# Mutating an antibody Fv against an HPr family protein

The target was an HPr family phosphocarrier protein from Eubacteriales.

Target sequence: MYSVEISVNNATGLHARPAAQLVGKAQKFSSKLIIHYNGKQADIKSIISVLAAGIKSGSVVTLEAEGSDEVEAANAIKELIESFTD

Starting Fv, numbered sequentially along each chain: VH: EVQLVESGGDLVKPGGSLKLSCAASGFTIEDDLMSWVRQTPDKRLEWVATILVDPDITYYPDTVKGRFTISRDNAKNTLYLQMSSLKSEDTAMYYCTRLELEGITPTLAMPYWGQGTSVTVSS VL: NIMMTQSPSSLAVSAGEKVTMNCKSSQSLLQEMSGKNVLAWYQQKPGQSPKLLIYWASTRYSGVPDRFTGSGSGTDFTLTISSVQTEDLAVYYCHQQIGDNQSTFGGGTKLEIK

Predicted starting complex, target first:
Amino acid sequence: MYSVEISVNNATGLHARPAAQLVGKAQKFSSKLIIHYNGKQADIKSIISVLAAGIKSGSVVTLEAEGSDEVEAANAIKELIESFTD
Amino acid sequence: EVQLVESGGDLVKPGGSLKLSCAASGFTIEDDLMSWVRQTPDKRLEWVATILVDPDITYYPDTVKGRFTISRDNAKNTLYLQMSSLKSEDTAMYYCTRLELEGITPTLAMPYWGQGTSVTVSS
Amino acid sequence: NIMMTQSPSSLAVSAGEKVTMNCKSSQSLLQEMSGKNVLAWYQQKPGQSPKLLIYWASTRYSGVPDRFTGSGSGTDFTLTISSVQTEDLAVYYCHQQIGDNQSTFGGGTKLEIK
């Protein structure tokens, strides 16, 4: 298991296109990928889960990755989310 | 104004193939989650395919998996459903739908439906 | 797979009466992080495509009259029409989208106006 903190700093947060890009990237990895926020969880391989979570601009979330590619997956997802500019 | 217009429905024999099209306007098809939903003669609604923003990510129920392929052409802003090995139980009105991801408040529902295109599979 | 069961299958009421119809899912539709249920209601008038009425179990879609009210949580959901109008003649479907790889509709409730 590998965990990283991720800052969601883009104007829209994890809505619409950022969420779709996030899910598309997450689906390329074999690890289980779960975001934690305020004691609640969201599976980032599910577009419905990400959108229903309503993760807003200014949030700091914890990504937990577990699997054979957990370090690569977690770091790639962190880089992607922190690269969003919209 | 968002519009979805299905076409390509026809009468085909069992074992045949058919390709449905859905022309979209008023939004960019690649930015949303697109689906095909069919309505059988008994008026039941059944989901049959979804394509994500990443077009390599597609989902199907077991009833059509391996026989149906959803795809899109972003340049034409058009969704497709390729159907093969058609059975009588595939007889339905086929709707193109948009699961709304854009906007301030996503509905996670299907506010936009086309008019449907009719497929009849009969000997 | 999540099964969606609607009841009654049909009903008839006079204009102005209150109508209640039910939808039950075989699994919870609650998304834990948002606390919202990913359940929708659709209206299909004769010869038309389905139209979205309610999403998130209780939120009216734009342009939907406030006589339509969605309620419930978890596995049990209700659509209420407080004062039925003649144009409400339709089949009403509930729908779940809790996951990406499954989208399930209820069997429908046909509403007739006496």

All structures and binding outcomes here were predicted computationally, and none was measured.

## The heavy-chain contacts at target Ile47 and the light-chain loops

Round 1 combined heavy-chain L33R and L101D. Both leucines lay against target Ile47, and Leu101 also reached target Leu51. The pair seemed inconsequential for predicted binding, so the starting design stayed. Arg33 still met Ile47, Asp101 kept only Leu51, and the light chain lost its contact with target Ile55 and a hydrogen bond to target Ala52. Arginine's aliphatic stem may have stood in for leucine, but the contacts did not explain why the losses cost so little.

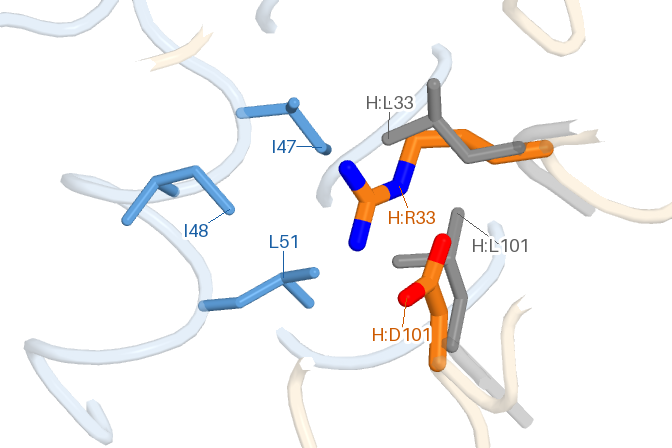
Heavy-chain L33R and L101D beside target Ile47, Ile48 and Leu51, with old side chains gray, new ones orange and target residues blue. Each close-up shows one of several predicted models, with close polar atoms joined by dashes; the discussion ignores those that don't recur across predictions.

Round 2 paired heavy-chain G103R with light-chain S34A. Gly103 had no consistent partner, while Ser34 hydrogen-bonded to the backbone of target Ala52. With both introduced, the computed verdict was improvement, and this became the best design so far. Arg103 only grazed target His15, and Ala34 rested against Ala52. Heavy-chain Leu108 and light-chain Trp56 lost touch with Ala52, as did light-chain Met33 with target Ile55. A methyl group may have suited the small nonpolar Ala52, but neither mutation could be credited alone.

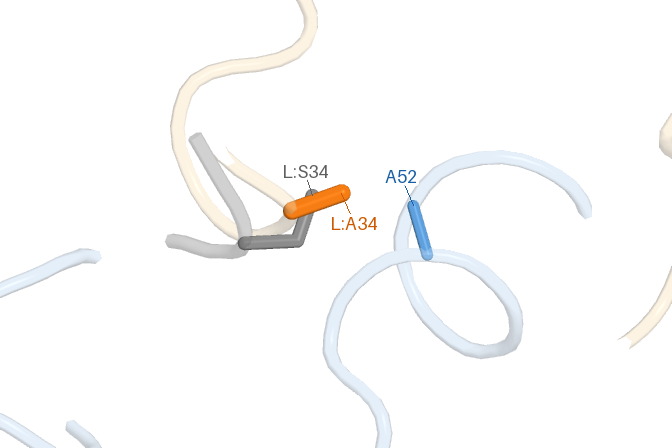
Light-chain S34A beside target Ala52.

Round 3 tried light-chain D100E. Asp100 sat against target Ser46 and Ile47, hydrogen-bonding to Ser46 and to the target backbone at Ile47 and Ile48. Modelled binding deteriorated against the best design so far, and the mutation was dropped. Glu100 stayed in place but kept only the hydrogen bond to Ile47. Light-chain Glu32 and Gln97 also lost target Lys40 and Ile48, respectively. The charge was unchanged, so the extra methylene probably pushed the carboxylate out of register with its donors.

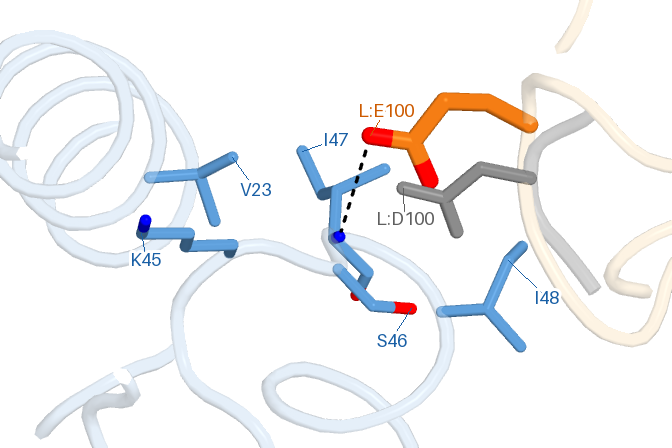
Light-chain D100E near target Ser46, Ile47 and Ile48.

## Around target His15, Gln27 and Lys40

Round 4 made heavy-chain I104R, where isoleucine only brushed target His15. My read of the prediction was probably no real difference in affinity, and Ile104 stayed. Arginine made equally faint contact with His15, suggesting a position too peripheral for the charge to matter.

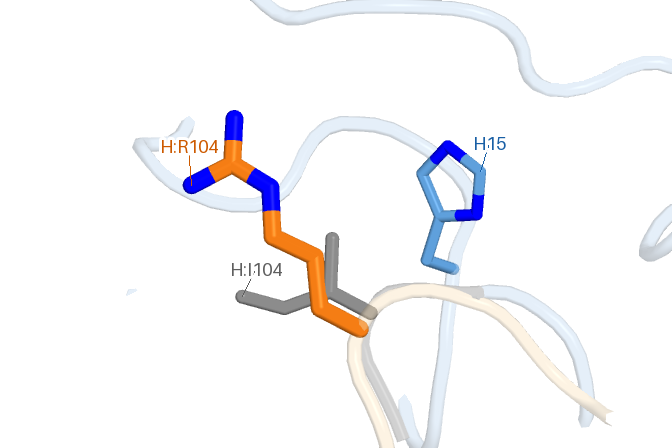
Heavy-chain I104R near target His15.

Round 5 tested heavy-chain Y59W, replacing a tyrosine that hydrogen-bonded to target Gln27. It appeared to leave predicted binding about the same and was not kept. Trp59 leaned on target Ile47 instead, and heavy-chain Leu52 picked up target Val23. The new nonpolar contacts may have offset the missing hydrogen bond.

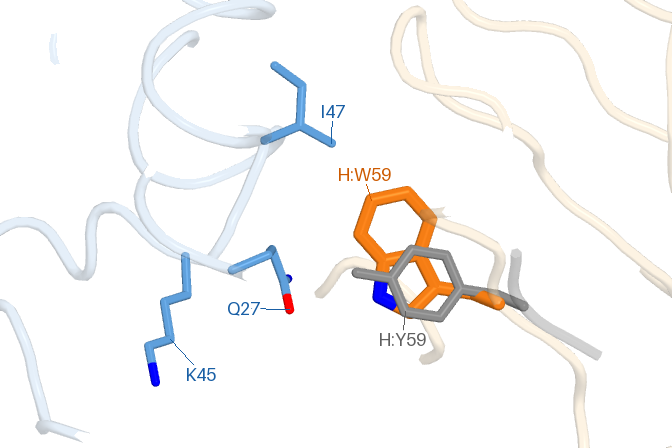
Heavy-chain Y59W with target Gln27, Lys45 and Ile47.

Round 6 introduced light-chain M33K. The methionine stretched across target Lys40, Gln41, Ala42, Ala52 and Ala53. The verdict for modelled binding was impairment, so Met33 remained. Lysine held only Gln41, and the backbone hydrogen bond between light-chain Glu32 and target Lys40 disappeared. Although lysine is similarly long and flexible, its charge probably fitted poorly among alanines and beside another lysine.

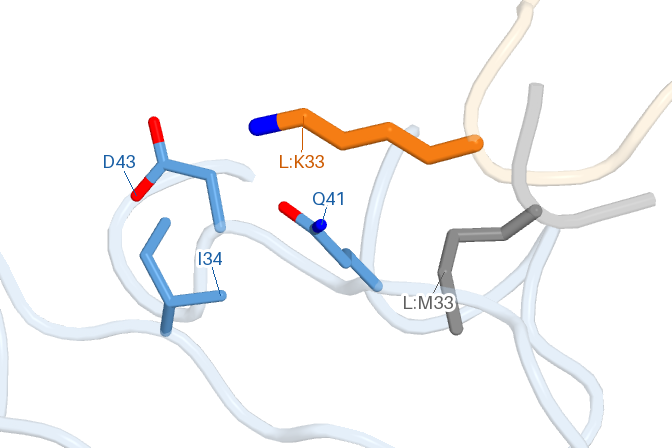
Light-chain M33K near target Ile34, Gln41 and Asp43, with the old binder laid onto the new pose.

## Heavy-chain loops along target His15 to Lys28

Round 7 made heavy-chain D54L in CDR-H2. At this stage Asp54 had only marginal contact with target Gly24 and Lys28. Predicted binding improved over the best design so far, and the mutation was carried forward. Leu54 itself just skimmed target Arg17 and Ala20, but its neighbours' contacts shifted. Heavy-chain Leu52 took over Ala20 from heavy-chain Val53, heavy-chain Pro55 met target Gly24, and heavy-chain Tyr59 lost its hydrogen bond to target Gln27. The benefit may have come from the loop settling differently against the helix.

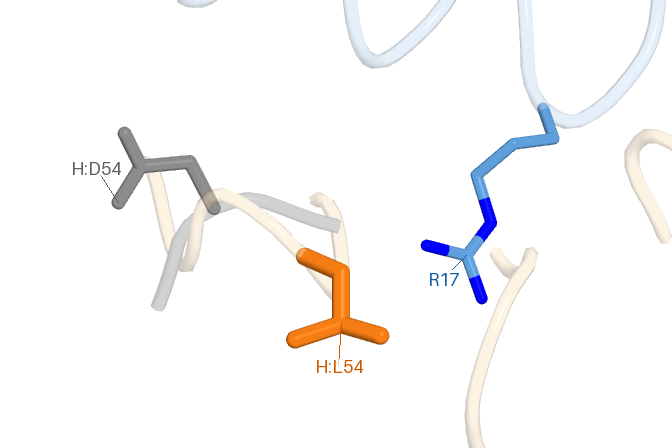
Heavy-chain D54L near target Arg17, with the old binder superimposed on the new pose.

Round 8 tried heavy-chain P106Y in CDR-H3, where proline rested on target Leu51. I read the prediction as a probable loss of affinity, and Pro106 stayed. Tyrosine kept Leu51, reached target His15 and hydrogen-bonded to the backbone of target Ala16, while light-chain Met33 gained target Ala52. These added contacts did not explain the result. Proline's rigid ring may have been helping to shape the loop.

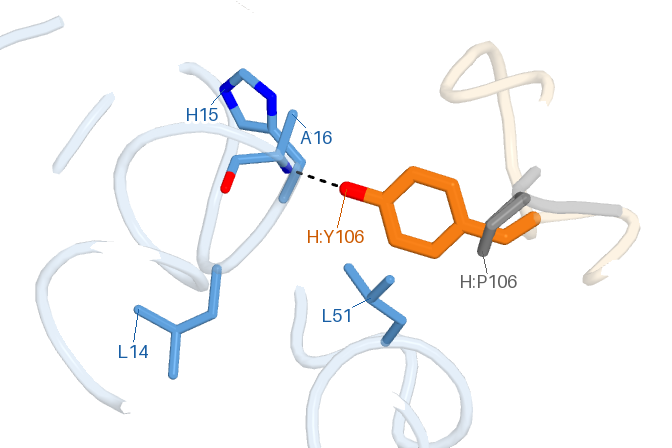
Heavy-chain P106Y among target Leu14, His15, Ala16 and Leu51.

Round 9 tested heavy-chain P55V, replacing a proline that touched target Ala20 and Gly24. It seemed strongly favorable to predicted binding and joined the best design so far. Val55 touched only Gly24, but heavy-chain Leu54 now settled against target Arg17 and Ala20. Glycine leaves room on a helix surface, and a compact valine may have filled it while freeing the backbone to seat Leu54.

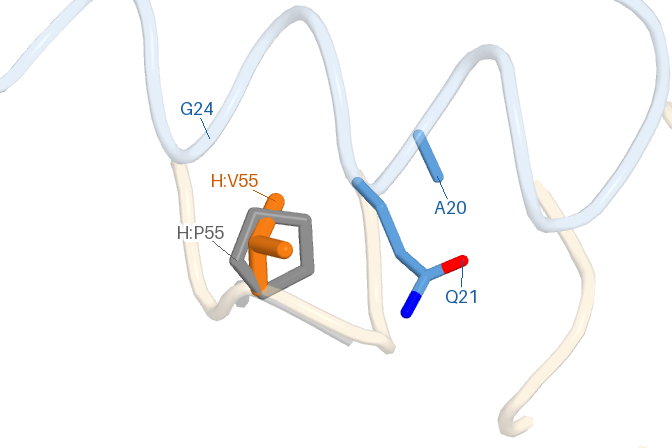
Heavy-chain P55V facing target Ala20, Gln21 and Gly24.

Round 10 combined heavy-chain L33S and L54G. Leu33 contacted target Ile47, and Leu54 covered target Arg17, Ala20 and Gln21. The computed verdict was severe impairment, and both leucines were retained. Ser33 had no stable contact, and Gly54 scarcely reached Arg17. Heavy-chain Leu52, Val55 and Ile57 came away from target Val23, Gly24 and Gln27, respectively, although heavy-chain Glu30 and Val53 found new contacts around Arg17. Removing so much nonpolar bulk probably loosened the fit along the helix, though the share of each mutation was unknown.

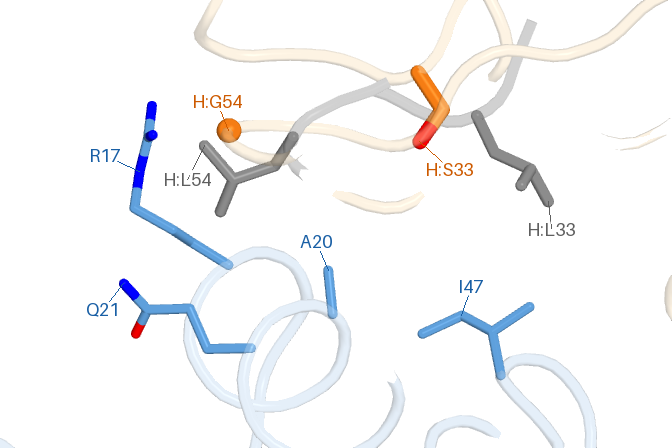
Heavy-chain L33S and L54G with target Arg17, Ala20, Gln21 and Ile47.

Round 11 repeated heavy-chain I104R, now with the altered CDR-H2. Ile104 still lay at the fringe of target His15. Modelled binding held steady, and the mutation was again left out. Arg104 hardly engaged His15, consistent with a peripheral position. The backbone hydrogen bond between light-chain Glu32 and target Lys40 was lost without evident cost.

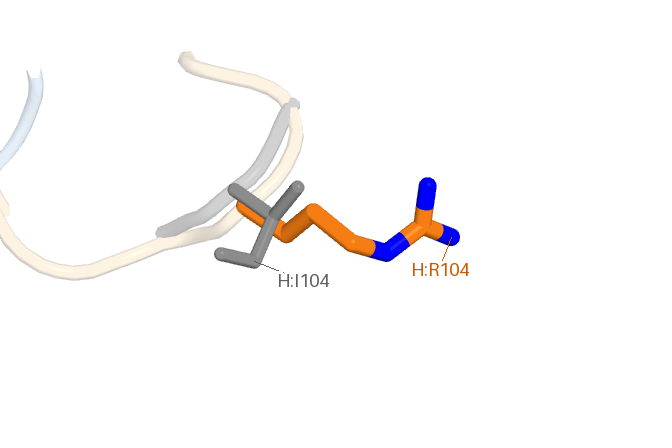
Heavy-chain I104R, with no target residue close enough to be drawn.

Round 12 made heavy-chain V55I, enlarging the side chain over target Gly24. My read was a probable drop in predicted affinity, so Val55 stayed. Isoleucine spread across target Ala20, Val23 and Gly24, while heavy-chain Leu52 lost Val23. The extra carbon may have crowded a neighbour that was already well placed.

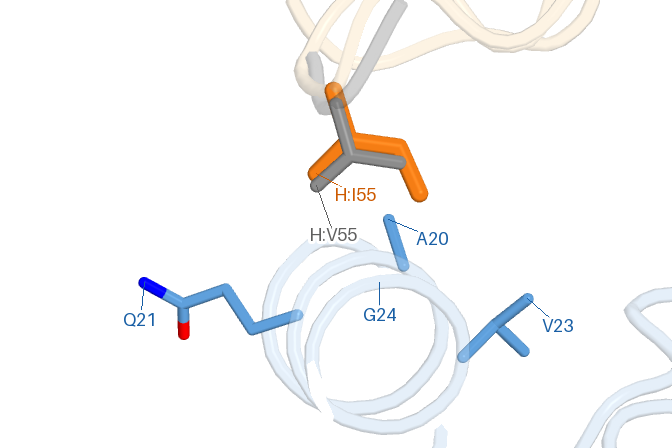
Heavy-chain V55I against target Ala20, Gln21, Val23 and Gly24.

## The CDR3 loops around target Ile48

Round 13 introduced heavy-chain L108K. Leu108 nestled among target Ile48, Leu51 and Ala52. The mutation appeared highly unfavorable to computed binding and was discarded. Lysine retained only Ile48, and light-chain Met33 traded target Tyr37 for Ala52. The likely cause was a charge placed on a hydrophobic patch with no acidic partner to compensate for lost water.

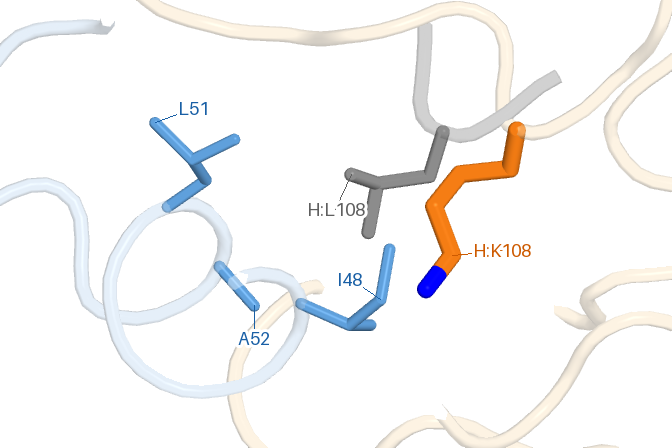
Heavy-chain L108K beside target Ile48, Leu51 and Ala52.

Round 14 paired heavy-chain P106F with light-chain D100T. Pro106 lay on target Leu51, while Asp100 hydrogen-bonded to target Ser46 and the backbone of target Ile47 and Ile48. With these introduced, the predicted verdict was weaker binding, and neither was kept. Phe106 still touched Leu51, but heavy-chain Leu108 no longer did. Thr100 touched Ile48 without any of aspartate's hydrogen bonds. Losing those bonds was a plausible cause, as was losing the proline, and this round could not separate them.

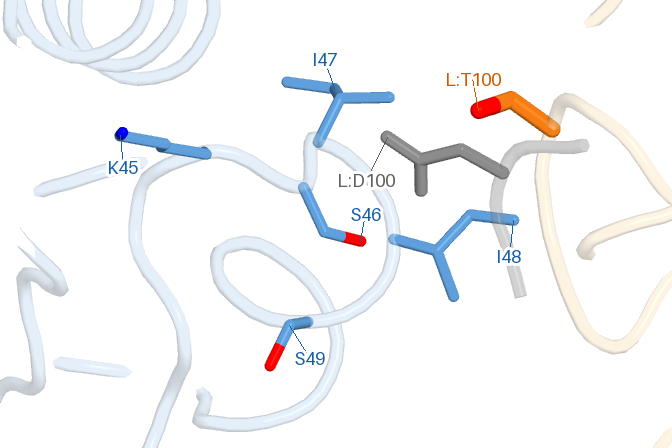
Light-chain D100T along target Lys45 to Ser49.

Round 15 combined heavy-chain E102I and light-chain Q97L. Glu102 made glancing contact with target Ala16, and Gln97 rested against target Ile48. Computed binding fell below that of the best design so far, which stayed unchanged. Both replacements kept those contacts, heavy-chain Tyr59 regained its hydrogen bond to target Gln27, and light-chain Asp100 added packing against target Ile47. The contacts did not account for the decline, and neither mutation was tested alone.

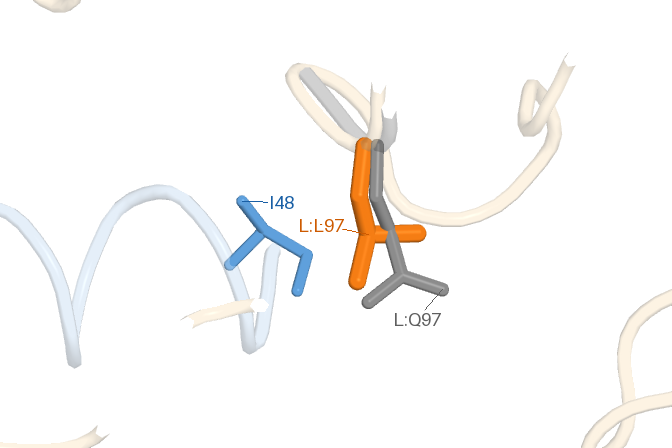
Light-chain Q97L next to target Ile48.

## Light-chain positions near target Ile48 and Lys40

Round 16 tried light-chain G99S, at a glycine only just within reach of target Ile48. I read this as probably no real difference in predicted affinity, and Gly99 stayed. Serine's contact was just as slight, so its hydroxyl presumably found nothing useful to do.

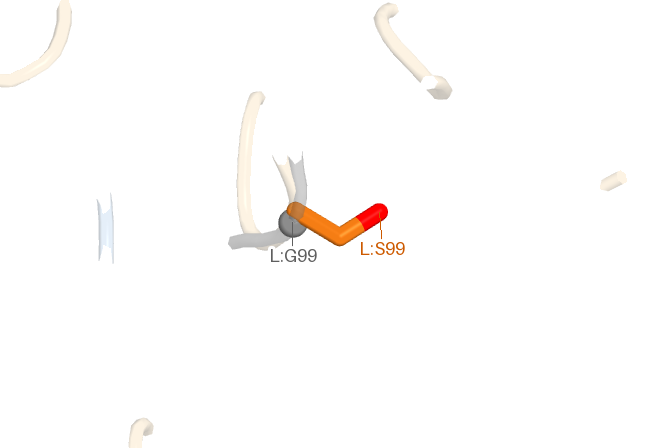
Light-chain G99S, with no target residue near enough to be shown.

Round 17 tested light-chain E32D, at a residue joined to target Lys40 by a backbone hydrogen bond. It seemed inconsequential for modelled binding and was not adopted. Asp32 preserved the bond, which apparently did not depend on side-chain length.

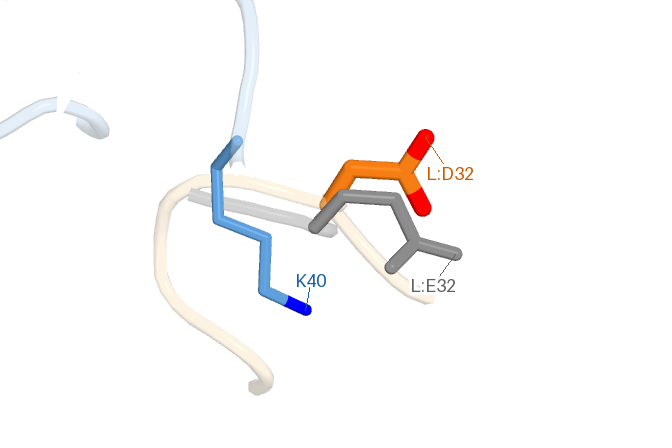
Light-chain E32D beside target Lys40.

## The whole interface

The best design overall came from round 9 and carried heavy-chain D54L, P55V and G103R with light-chain S34A. Its predicted binding was far better than that of the starting Fv, and its interface was modelled with confidence.

Final sequence: VH: EVQLVESGGDLVKPGGSLKLSCAASGFTIEDDLMSWVRQTPDKRLEWVATILVLVDITYYPDTVKGRFTISRDNAKNTLYLQMSSLKSEDTAMYYCTRLELERITPTLAMPYWGQGTSVTVSS VL: NIMMTQSPSSLAVSAGEKVTMNCKSSQSLLQEMAGKNVLAWYQQKPGQSPKLLIYWASTRYSGVPDRFTGSGSGTDFTLTISSVQTEDLAVYYCHQQIGDNQSTFGGGTKLEIK

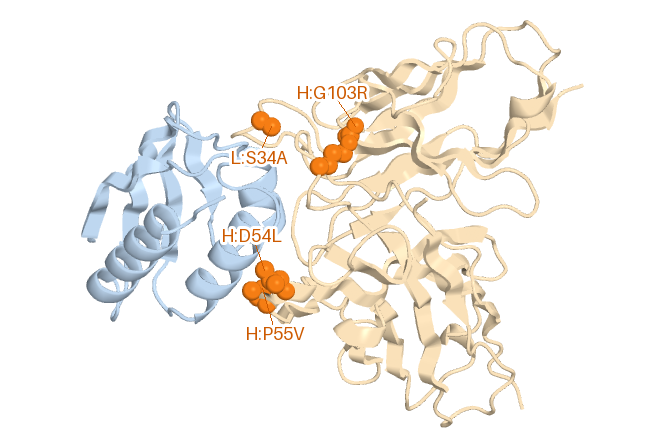
The whole final complex, with the target pale blue, the binder pale orange and side chains that differ from the start as orange spheres.

The predictions favored well-fitted nonpolar side chains along the target helix from Arg17 to Gln27, covered by heavy-chain Leu52, Leu54, Val55 and Ile57, with heavy-chain Asp31 forming a salt bridge to Arg17. Leucine did better than aspartate at heavy-chain position 54, and valine did better than either proline or isoleucine at 55.

The target's hydrophobic patch of Ile47, Ile48, Leu51 and Ala52 was met by heavy-chain Leu33, Leu101, Pro106 and Leu108. Here the predictions favored keeping Pro106 and especially Leu108, whereas positions 33 and 101 tolerated one pair of charged replacements. In the light chain, they favored methionine at 33 against the target strand around Gln41, and a short aspartate at 100 to accept hydrogen bonds from target Ser46 and the adjoining backbone.

The changes to avoid, according to the predictions, were lysine at heavy-chain 108 or light-chain 33, a longer acid at light-chain 100, a bulky aromatic at heavy-chain 106, and shrinking heavy-chain Leu33 and Leu54 together. Mutations at heavy-chain 104 and light-chain 99 offered little. Extra contacts alone did not ensure better predicted binding, and a side chain's fit with its neighbours appeared to matter more.